# Minibinder variants against a DUF4262 domain-containing protein

Target, a DUF4262 domain-containing protein: MLQILDVWGEGRIVQRMNGEDLITGFNDAYNLNKAGQLISNGPFAGGHIPNLIVVWEYDAPDFPLDDHAVPHVTLMGAPITRHVAEEMCRVVARHGKIYLYDPNETDRRMFEAVAIDQGMQLLGRFHPAELDPPFNEITLLAAYVYRAPTSPLPRPKTEH

Starting minibinder: MAIDEDNLNPRDERLLLRDIEFLYELLKEARAAGQEGTERYKRLYAALKKHIPIWQKNYGNEGIEEYIKIL

Computed backbone of the complex, before any changes:
Amino acid sequence: MLQILDVWGEGRIVQRMNGEDLITGFNDAYNLNKAGQLISNGPFAGGHIPNLIVVWEYDAPDFPLDDHAVPHVTLMGAPITRHVAEEMCRVVARHGKIYLYDPNETDRRMFEAVAIDQGMQLLGRFHPAELDPPFNEITLLAAYVYRAPTSPLPRPKTEH
Amino acid sequence: MAIDEDNLNPRDERLLLRDIEFLYELLKEARAAGQEGTERYKRLYAALKKHIPIWQKNYGNEGIEEYIKIL
Repeated sequence: MLQILDVWGEGRIVQRMNGEDLITGFNDAYNLNKAGQLISNGPFAGGHIPNLIVVWEYDAPDFPLDDHAVPHVTLMGAPITRHVAEEMCRVVARHGKIYLYDPNETDRRMFEAVAIDQGMQLLGRFHPAELDPPFNEITLLAAYVYRAPTSPLPRPKTEH
Repeated sequence: MAIDEDNLNPRDERLLLRDIEFLYELLKEARAAGQEGTERYKRLYAALKKHIPIWQKNYGNEGIEEYIKIL
């Protein structure tokens, strides 16, 4: 069952969760990336991304996932477009969390505005050691963590 | 931690140093607030104890002399 979606991921979470090199067939963490993307660095560079969920573009991809399907959504080392921010907020499960590792400030502010409009709450900015596994092991970079609401999102303010 | 502890590349070297600096600052703030007994402090302290030897193995104490003192 899908537990973790690493947006623009190349397999680092899958590797960390198992405590081993990349493992084919690990079903709980998935990497969302563009068709044809290969692992770009590290000991597995040039190899196929494990547990790949394919999108066809970077700027405005529709994630091929249901609403509220994913307990944990991560993003690190990549720009965040408004459409990607909206899709991350759409697919994160109720009570689920979105982790933004070391985002640039412009993207973080835009993402946060989208997230708050969707009813999410910023929990704070955390050193990875403060997070539960595997989120404490993915990277050395600090994460902004947002929690999805427990109930249906409130109606947006005044749109008449 | 997804780095080669025996052969740090320049990116991972920079990330590890930033990590050690950040852990030091967080521990210092927590000590000033009297939070040494918390699970948060314990996790941060353990992380610093784990990460500093990785740096030392590659570079000795160069660049982290101040940060070691909090251990």

All structures and outcomes here come from computed predictions of the interface, not from measurements.

## Mutant 1

With Met1Phe/Leu15Gln/Asp19Asn/Leu23Asp, computed binding falls far below that of the starting design, which is kept. Originally the binder's Met1 and Asp19 rest on target Leu140, Leu15 grazes target Leu140 and Leu141, and Asp19 and Leu23 meet target His127 through a hydrogen bond and packing, respectively. The mutant has no reliable bound model. Replacing leucines with polar residues may spoil the nonpolar contact, but no swap can be singled out.

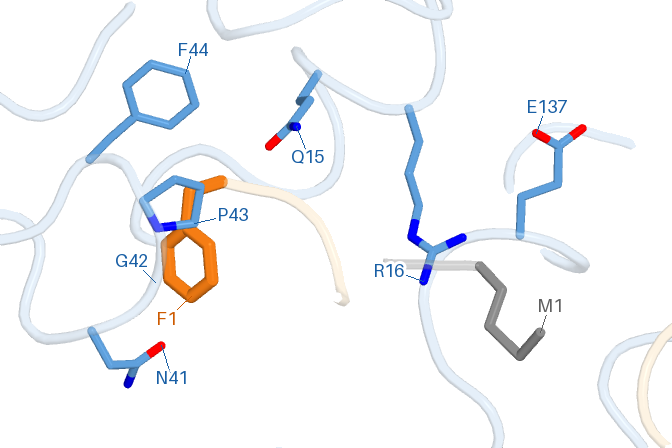
Met1Phe is overlaid on the earlier pose near target Pro43, Phe44 and Glu137, with the old side chain gray, the new one orange and target residues blue. The close-ups each come from a single predicted structure, whose polar contacts are dashed; the discussion ignores those that don't recur across predictions.

## Mutant 2

Asp19Ser/Arg43Lys is predicted to be beneficial and becomes the best design so far. Binder Ser19 keeps the hydrogen bond to target His127 but gives up the aspartate's packing on Leu140. Arg43 had contacted target Ala129, the Glu130 backbone and, through a salt bridge, Asp132; Lys43 only brushes Ala129. Binder Leu26 also loses its packing on His127. These losses do not explain the gain, though serine may offer the hydrogen bond without the cost of burying a charge.

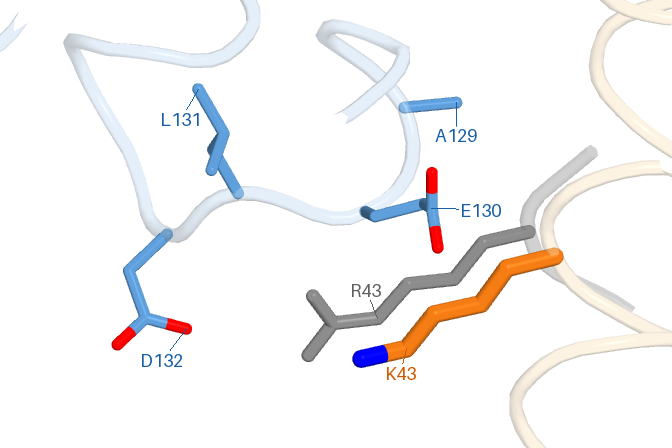
Arg43Lys is shown with target Ala129, Glu130, Leu131 and Asp132.

## Mutant 3

Ser19Gly/Leu23Phe/Leu44Gln is expected to be a much weaker binder than mutant 2 and is dropped. Before the swaps, binder Ser19 hydrogen-bonds to target His127, Leu23 lies against the same ring, and Leu44 touches target Glu130. No trustworthy pose remains. Glycine removes the hydroxyl and favors helices poorly, phenylalanine adds bulk, and glutamine makes a nonpolar contact polar; any of these could contribute.

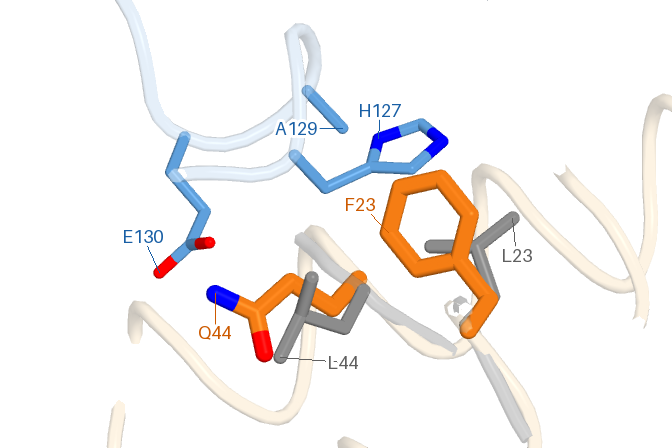
Leu23Phe and Leu44Gln are overlaid on the earlier pose beside target His127, Ala129 and Glu130.

## Mutant 4

Arg18Glu/Phe22Met is expected to reduce affinity, so mutant 2 stays. Binder Arg18 forms a salt bridge with target Asp102, whereas Glu18, now of the same charge as that aspartate, finds no lasting partner. Binder Phe22 covers target Arg125, Phe126, His127 and Ala142, but Met22 reaches only the last two. Both the charge pair and the broad aromatic face probably matter, in unknown proportion.

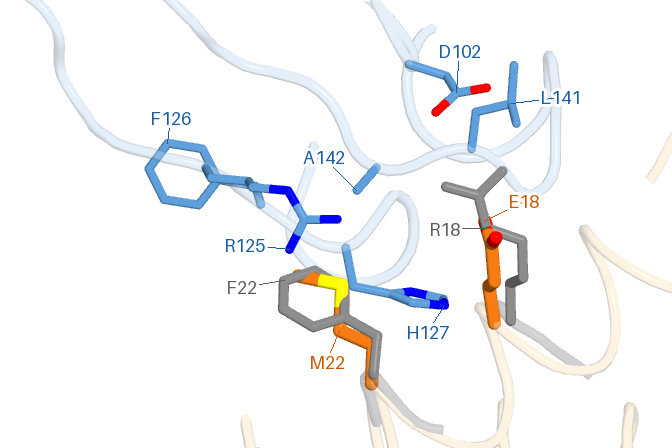
Phe22Met and Arg18Glu appear with target Asp102, Arg125, Phe126, His127 and Ala142.

## Mutant 5

The modelled interaction gets much weaker with Leu16His/Ser19Thr/Leu23Met, and mutant 2 again stands. The swaps alter binder Leu16, which packs on target Leu140, and both Ser19 and Leu23, which meet target His127. The mutant cannot be placed with confidence. Threonine keeps a hydroxyl, but its extra methyl may crowd the site, and histidine is a more polar neighbor for Leu140.

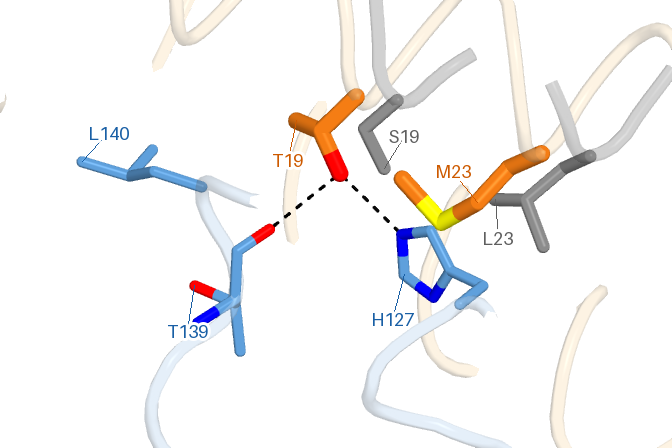
Ser19Thr and Leu23Met are shown with target His127, Thr139 and Leu140.

## Mutant 6

Ala2Met/Leu23Ala/Lys43Arg is expected to enhance affinity and replaces mutant 2 as the best design so far. In the binder's N-terminal loop, Ala2 hardly reaches target Arg16 and Gly19, while Met2 lies along target Glu137, Ile138, Thr139 and Leu140. Ala23 still touches target His127, and the restored Arg43 packs on target Ala129 and regains the Asp132 salt bridge.

The binder also shifts: Ser19 adds a backbone hydrogen bond with His127, Leu44 packs on His127, and Arg40 packs on target Glu130. A smaller residue at 23 may let the helix settle while methionine anchors the terminus, though the swaps are not tested separately.

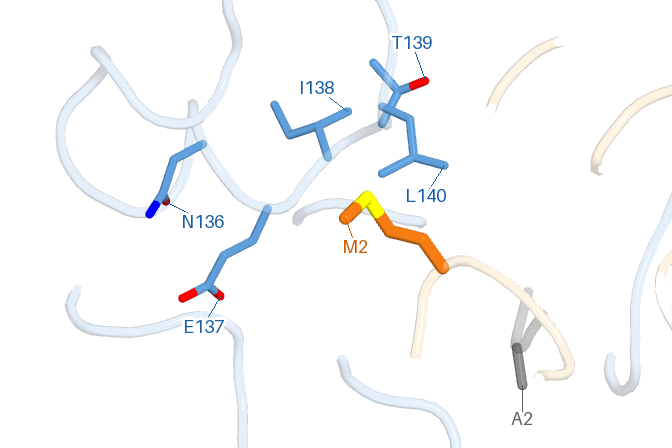
Ala2Met is shown along target Asn136 to Leu140, with the old binder overlaid on the new pose.

## Mutant 7

Computed binding goes up with Leu15Ile/Ala46Lys/Asn58Phe/Ile70Leu, making this the best design so far. Binder Ile15 packs on target Leu140 and Leu141, as leucine did, and positions 46, 58 and 70 make no persistent target contact before or after. Elsewhere, binder Met2 gains target Arg16, while binder Leu16 leaves Leu140. The contacts offer no clear explanation; an effect on the binder's own fold is possible.

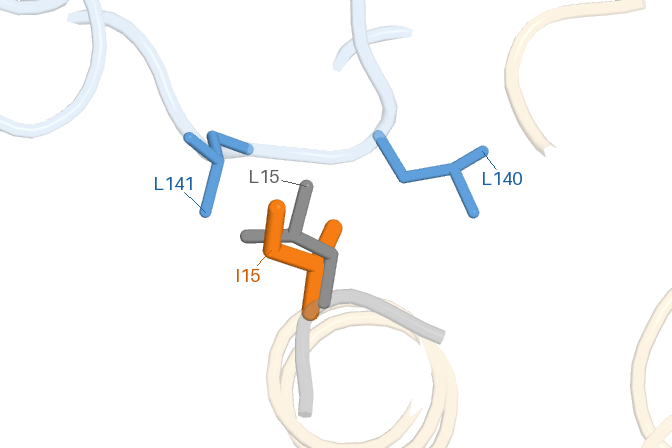
Leu15Ile is shown beside target Leu140 and Leu141.

## Mutant 8

Met2Ala/Ile15Gln/Leu26Arg/Lys49Val is predicted to be strongly deleterious relative to mutant 7 and is discarded. Binder Ala2 loses the methionine's contacts with target Arg16, Glu137, Thr139 and Leu140, and Gln15 keeps target Leu141 but not Leu140. Binder Arg26 forms a salt bridge with target Glu130, which leucine only grazed, and Leu16 returns to Leu140. Position 49 stays out of contact. The gains apparently cannot offset the lost nonpolar packing.

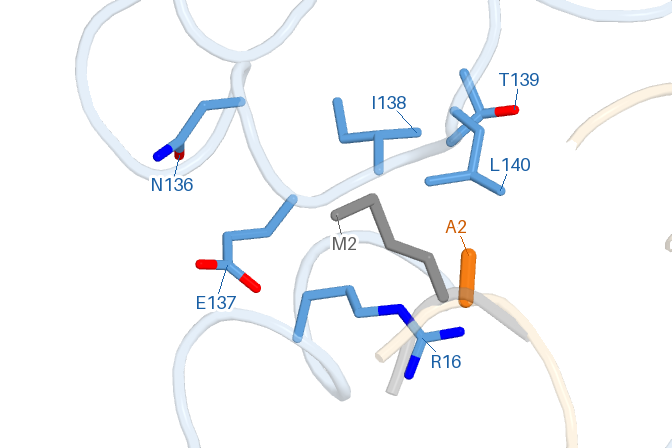
Met2Ala is shown with target Arg16 and the stretch from Asn136 to Leu140.

## Mutant 9

Ile3Tyr/His51Phe is expected to reduce affinity sharply, leaving mutant 7 in place. Binder Ile3 and His51 both pack on target Leu140. After the swaps the pose moves: Tyr3 sits on target Pro43, and Phe51 only skims target His127. Binder Met2 also lets go of target Arg16, Glu137 and Thr139. The larger rings may not fit around Leu140, so a swap can cost contacts made by an unchanged neighbor.

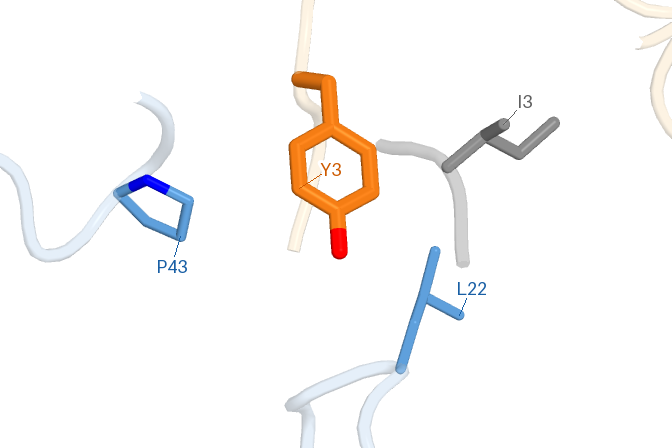
Ile3Tyr is shown near target Leu22 and Pro43, with the old binder overlaid on the new pose.

## Mutant 10

For Met2Asn/Ser19Met/Leu26Tyr/Arg40Asn, computed binding goes down steeply, and mutant 7 is retained. The swaps remove the binder's Met2 anchor, the Ser19 hydroxyl beside target His127 and the Arg40 salt bridge with target Glu130, and they enlarge the lightly engaged Leu26. No dependable pose results, so the loss cannot be divided among them.

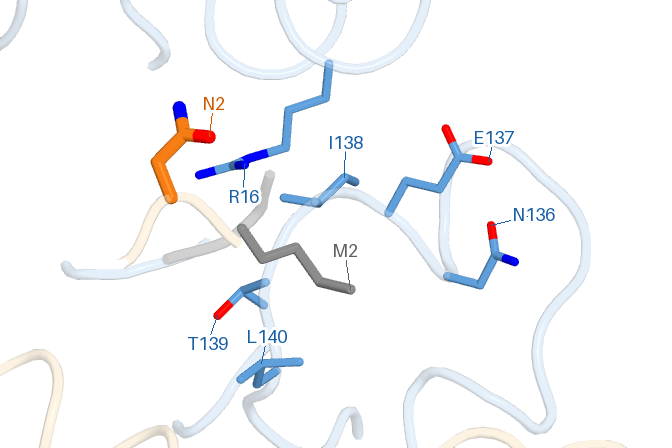
Met2Asn is overlaid on the earlier pose near target Arg16, Glu137, Thr139 and Leu140.

## Mutant 11

Arg18Leu/Leu26Gln is expected to be a weaker binder than mutant 7 and is not kept. Binder Leu18 trades the salt bridge with target Asp102 for packing on target Leu141. Gln26 loses the leucine's faint contact with target His127 and Glu130, and binder Ala23 comes off His127. Together with mutant 4, this suggests that position 18 is better used for a positive charge, although neither mutant isolates it.

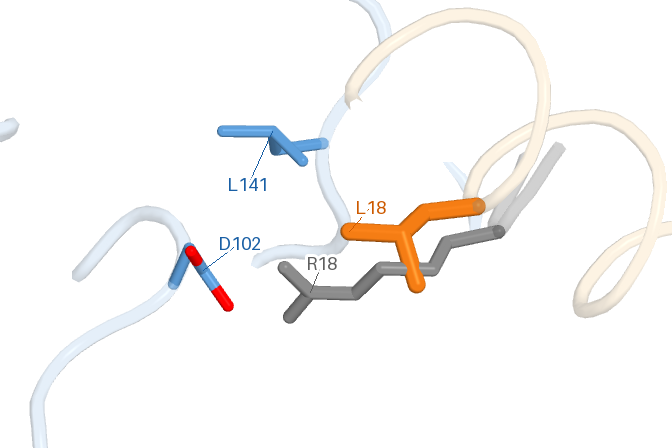
Arg18Leu is shown with target Asp102 and Leu141.

## Mutant 12

Phe22Lys/Ala23Met makes the modelled interaction far weaker, so mutant 7 remains the best design so far. Binder Phe22 and Ala23 both lie against target His127, with the phenyl ring also covering Arg125, Phe126 and Ala142. The mutant yields no credible complex. Lysine lacks the flat face and brings a positive charge near Arg125, while methionine may overfill the space beside His127.

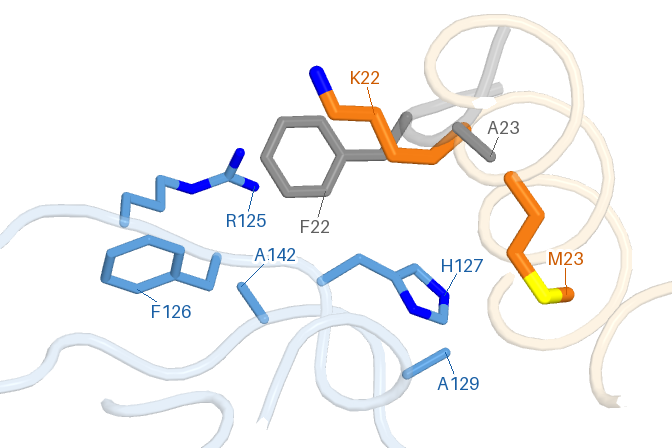
Phe22Lys and Ala23Met appear with target Arg125, Phe126, His127, Ala129 and Ala142.

## Mutant 13

Met2Asn/Phe22Ile is predicted to be highly deleterious and does not displace mutant 7. It alters two broad contacts, binder Met2 on the target loop around Thr139 and binder Phe22 on the surface around Phe126, and leaves the binding mode uncertain. Asparagine is short and polar; isoleucine, though hydrophobic, probably cannot cover what the ring does.

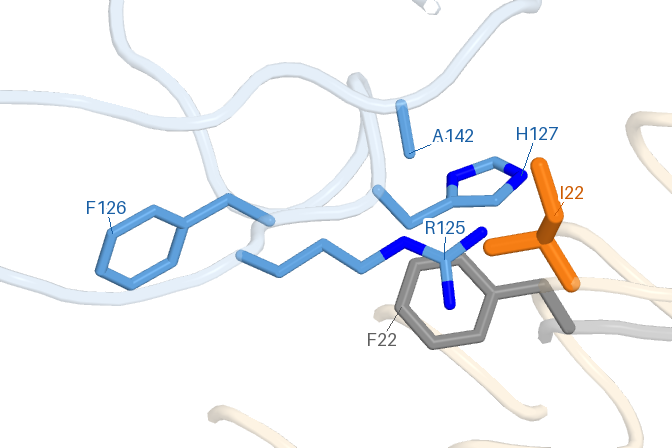
Phe22Ile is shown with target Arg125, Phe126, His127 and Ala142.

## Mutant 14

Computed binding drops far below mutant 7 with Met2Glu/Ile15Leu/Ala23Leu/Leu26Arg, which is set aside. Binder Glu2 leaves the methionine's site and only brushes target Arg12 and Ile138. Leu15 holds target Leu141 but not Leu140, and Leu23 still touches target His127. Binder Arg26 hydrogen-bonds to the target's Arg125 backbone and Met1 reaches Leu140, but the Ser19 backbone hydrogen bond is lost, as is the packing of binder Arg40 and Arg43. This resembles an undoing of mutant 6's gains.

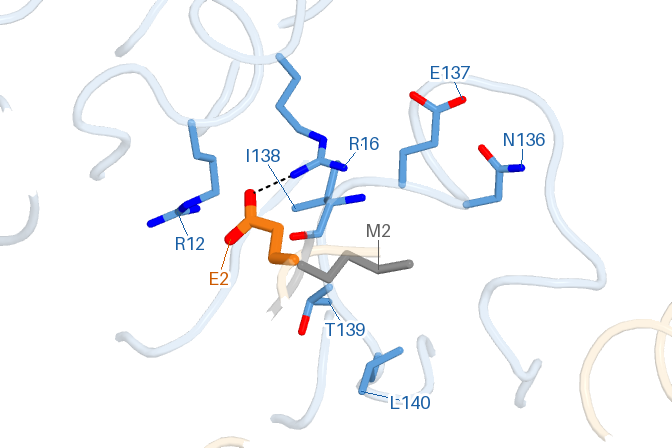
Met2Glu is shown with target Arg12, Arg16 and Asn136 to Leu140.

## Mutant 15

Met2Arg/Ser19Met is expected to bind much more weakly than mutant 7, which stays. Binder Arg2 makes no stable target contact, suggesting that length alone cannot replace methionine's nonpolar character. Met19 keeps the backbone hydrogen bond with target His127 and the packing on Leu140, but lacks the serine's side-chain hydrogen bond. Binder Ala23 also loses His127, perhaps pushed away by the added bulk one turn along the helix.

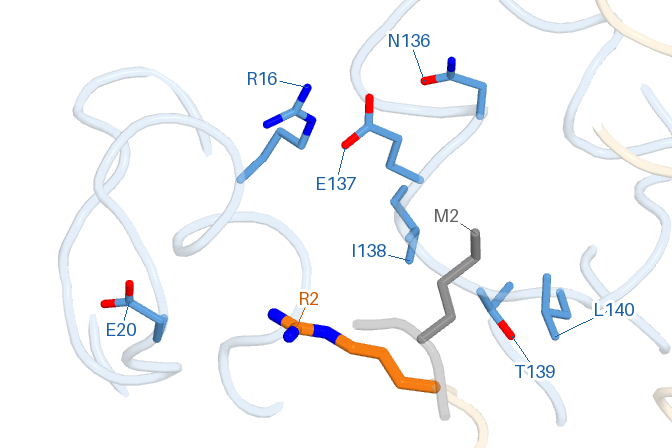
Met2Arg is shown with target Arg16, Glu20 and Asn136 to Leu140.

## Mutant 16

With Met2Thr/Arg18Leu/Ala23His, the modelled interaction weakens greatly, and mutant 7 is kept. The swaps shorten the binder's Met2 anchor, remove the charge that pairs with target Asp102, and put a ring where alanine meets target His127. No reliable pose is found. Arg18Leu still allowed a pose in mutant 11, so the other swaps probably add to the damage.

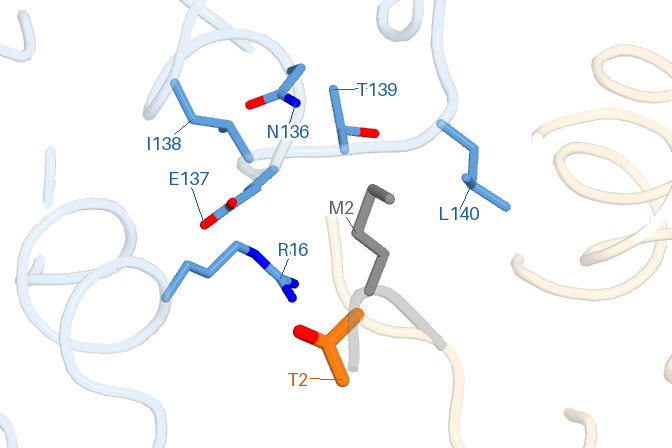
Met2Thr is overlaid on the earlier pose beside target Arg16, Glu137, Thr139 and Leu140.

## Mutant 17

Met1Tyr/Arg18Gln/Arg40Thr/Leu44Trp is expected to reduce affinity greatly against mutant 7 and is dropped. Beforehand, binder Met1 makes a backbone hydrogen bond with target Arg16, the two arginines pair with target Asp102 and Glu130, and Leu44 packs on target His127 and Glu130. The mutant has no convincing placement. Neutral replacements cannot form those salt bridges, and tryptophan may be too large for the leucine's space.

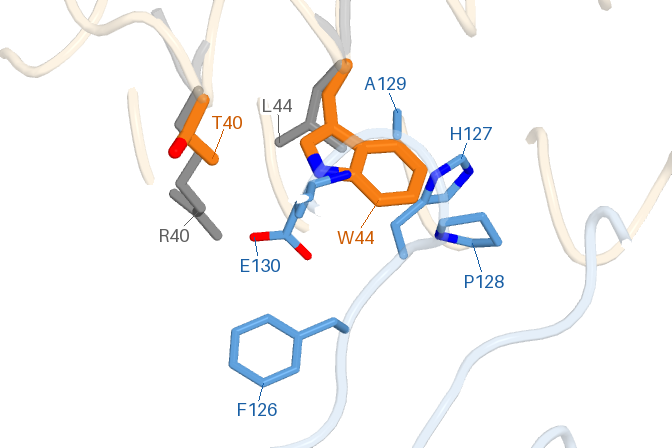
Leu44Trp and Arg40Thr are overlaid on the earlier pose along target Phe126 to Glu130.

## Mutant 18

Ile15Phe/Ala23Leu/Leu26His/His51Arg is predicted to be severely deleterious, and mutant 7 holds. Binder Ile15 and His51 had packed on target Leu140, while Ala23 and, faintly, Leu26 had met target His127. The new complex is too uncertain to read. Crowding at both sites is plausible, but Leu23 is accommodated in other designs and is unlikely to be the whole cause.

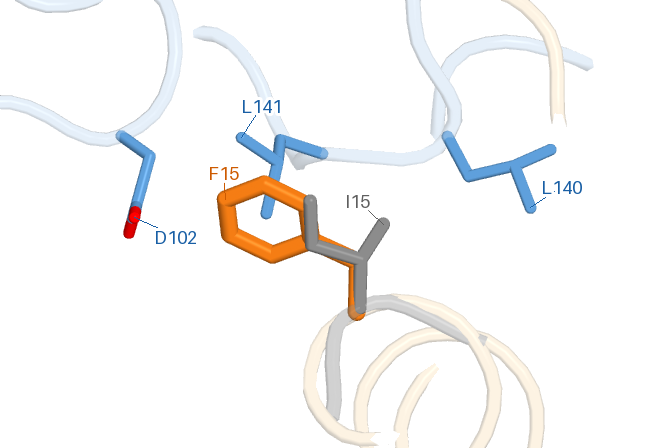
Ile15Phe is overlaid on the earlier pose near target Asp102, Leu140 and Leu141.

## Mutant 19

Arg11Glu/Ser19Asp/Ala23Leu/Lys46Ala sends computed binding far below mutant 7 and is not adopted. Binder positions 11 and 46 have no steady target contact in either form. Asp19 and Leu23, the starting residues, both meet target His127, but the backbone hydrogen bond from position 19 is gone. The unchanged binder Met2 loses target Glu137, Thr139 and Leu140, while Met1 picks up Thr139. Small residues at 19 and 23 may therefore help seat the N-terminal anchor.

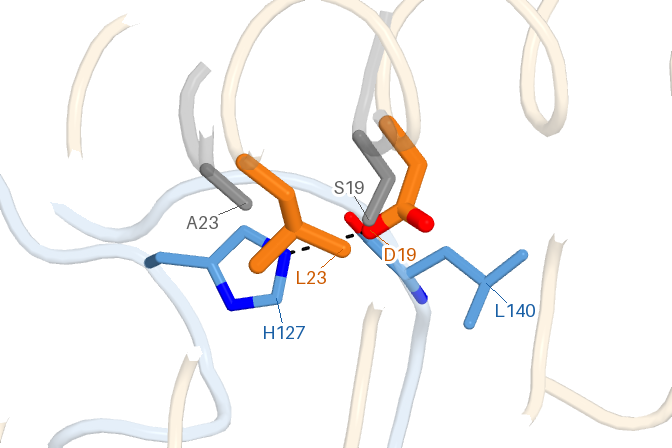
Ser19Asp and Ala23Leu are shown with target His127 and Leu140.

## Final design and target preferences

Mutant 7 is the best design overall. It has a confidently modelled interface and is expected to be a far stronger binder than the starting design, from which it differs by Ala2Met/Leu15Ile/Asp19Ser/Leu23Ala/Ala46Lys/Asn58Phe/Ile70Leu.

Final sequence: MMIDEDNLNPRDERILLRSIEFAYELLKEARAAGQEGTERYKRLYKALKKHIPIWQKFYGNEGIEEYIKLL

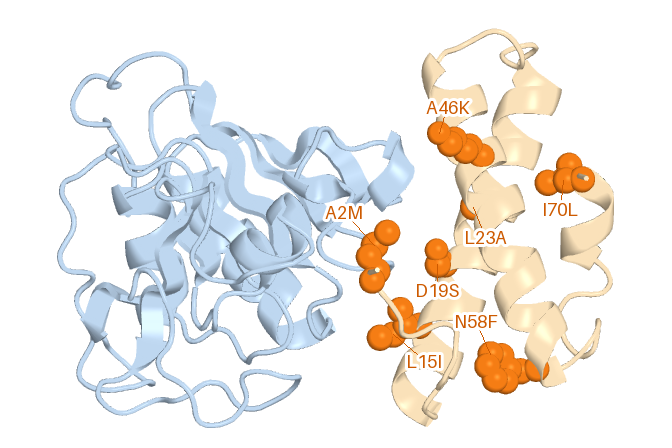
The final complex is shown with the target pale blue, the binder pale orange and side chains that differ from the start as orange spheres.

Every mutant combines swaps, so preferences at single positions are inferences. Around target Leu140 and Leu141, the predictions favor nonpolar packing from binder Met2, Ile3 and Ile15, supported by His51. Position 2 appears to need a long, uncharged, hydrophobic side chain. At target His127, they favor a small hydrogen-bonding serine at binder position 19, an aromatic ring at 22, alanine at 23 and leucine at 44. Binder arginines at 18, 40 and 43 complement target Asp102, Glu130 and Asp132, though the case for 43 is weaker because an improved mutant carried lysine there.

The predictions argue against short or charged replacements for binder Met2, extra bulk at 19 or 23, larger rings around target Leu140, and loss of binder Phe22 or the positive charges at 18 and 40. New polar contacts from binder position 26 do not rescue predicted binding when the N-terminal anchor is lost.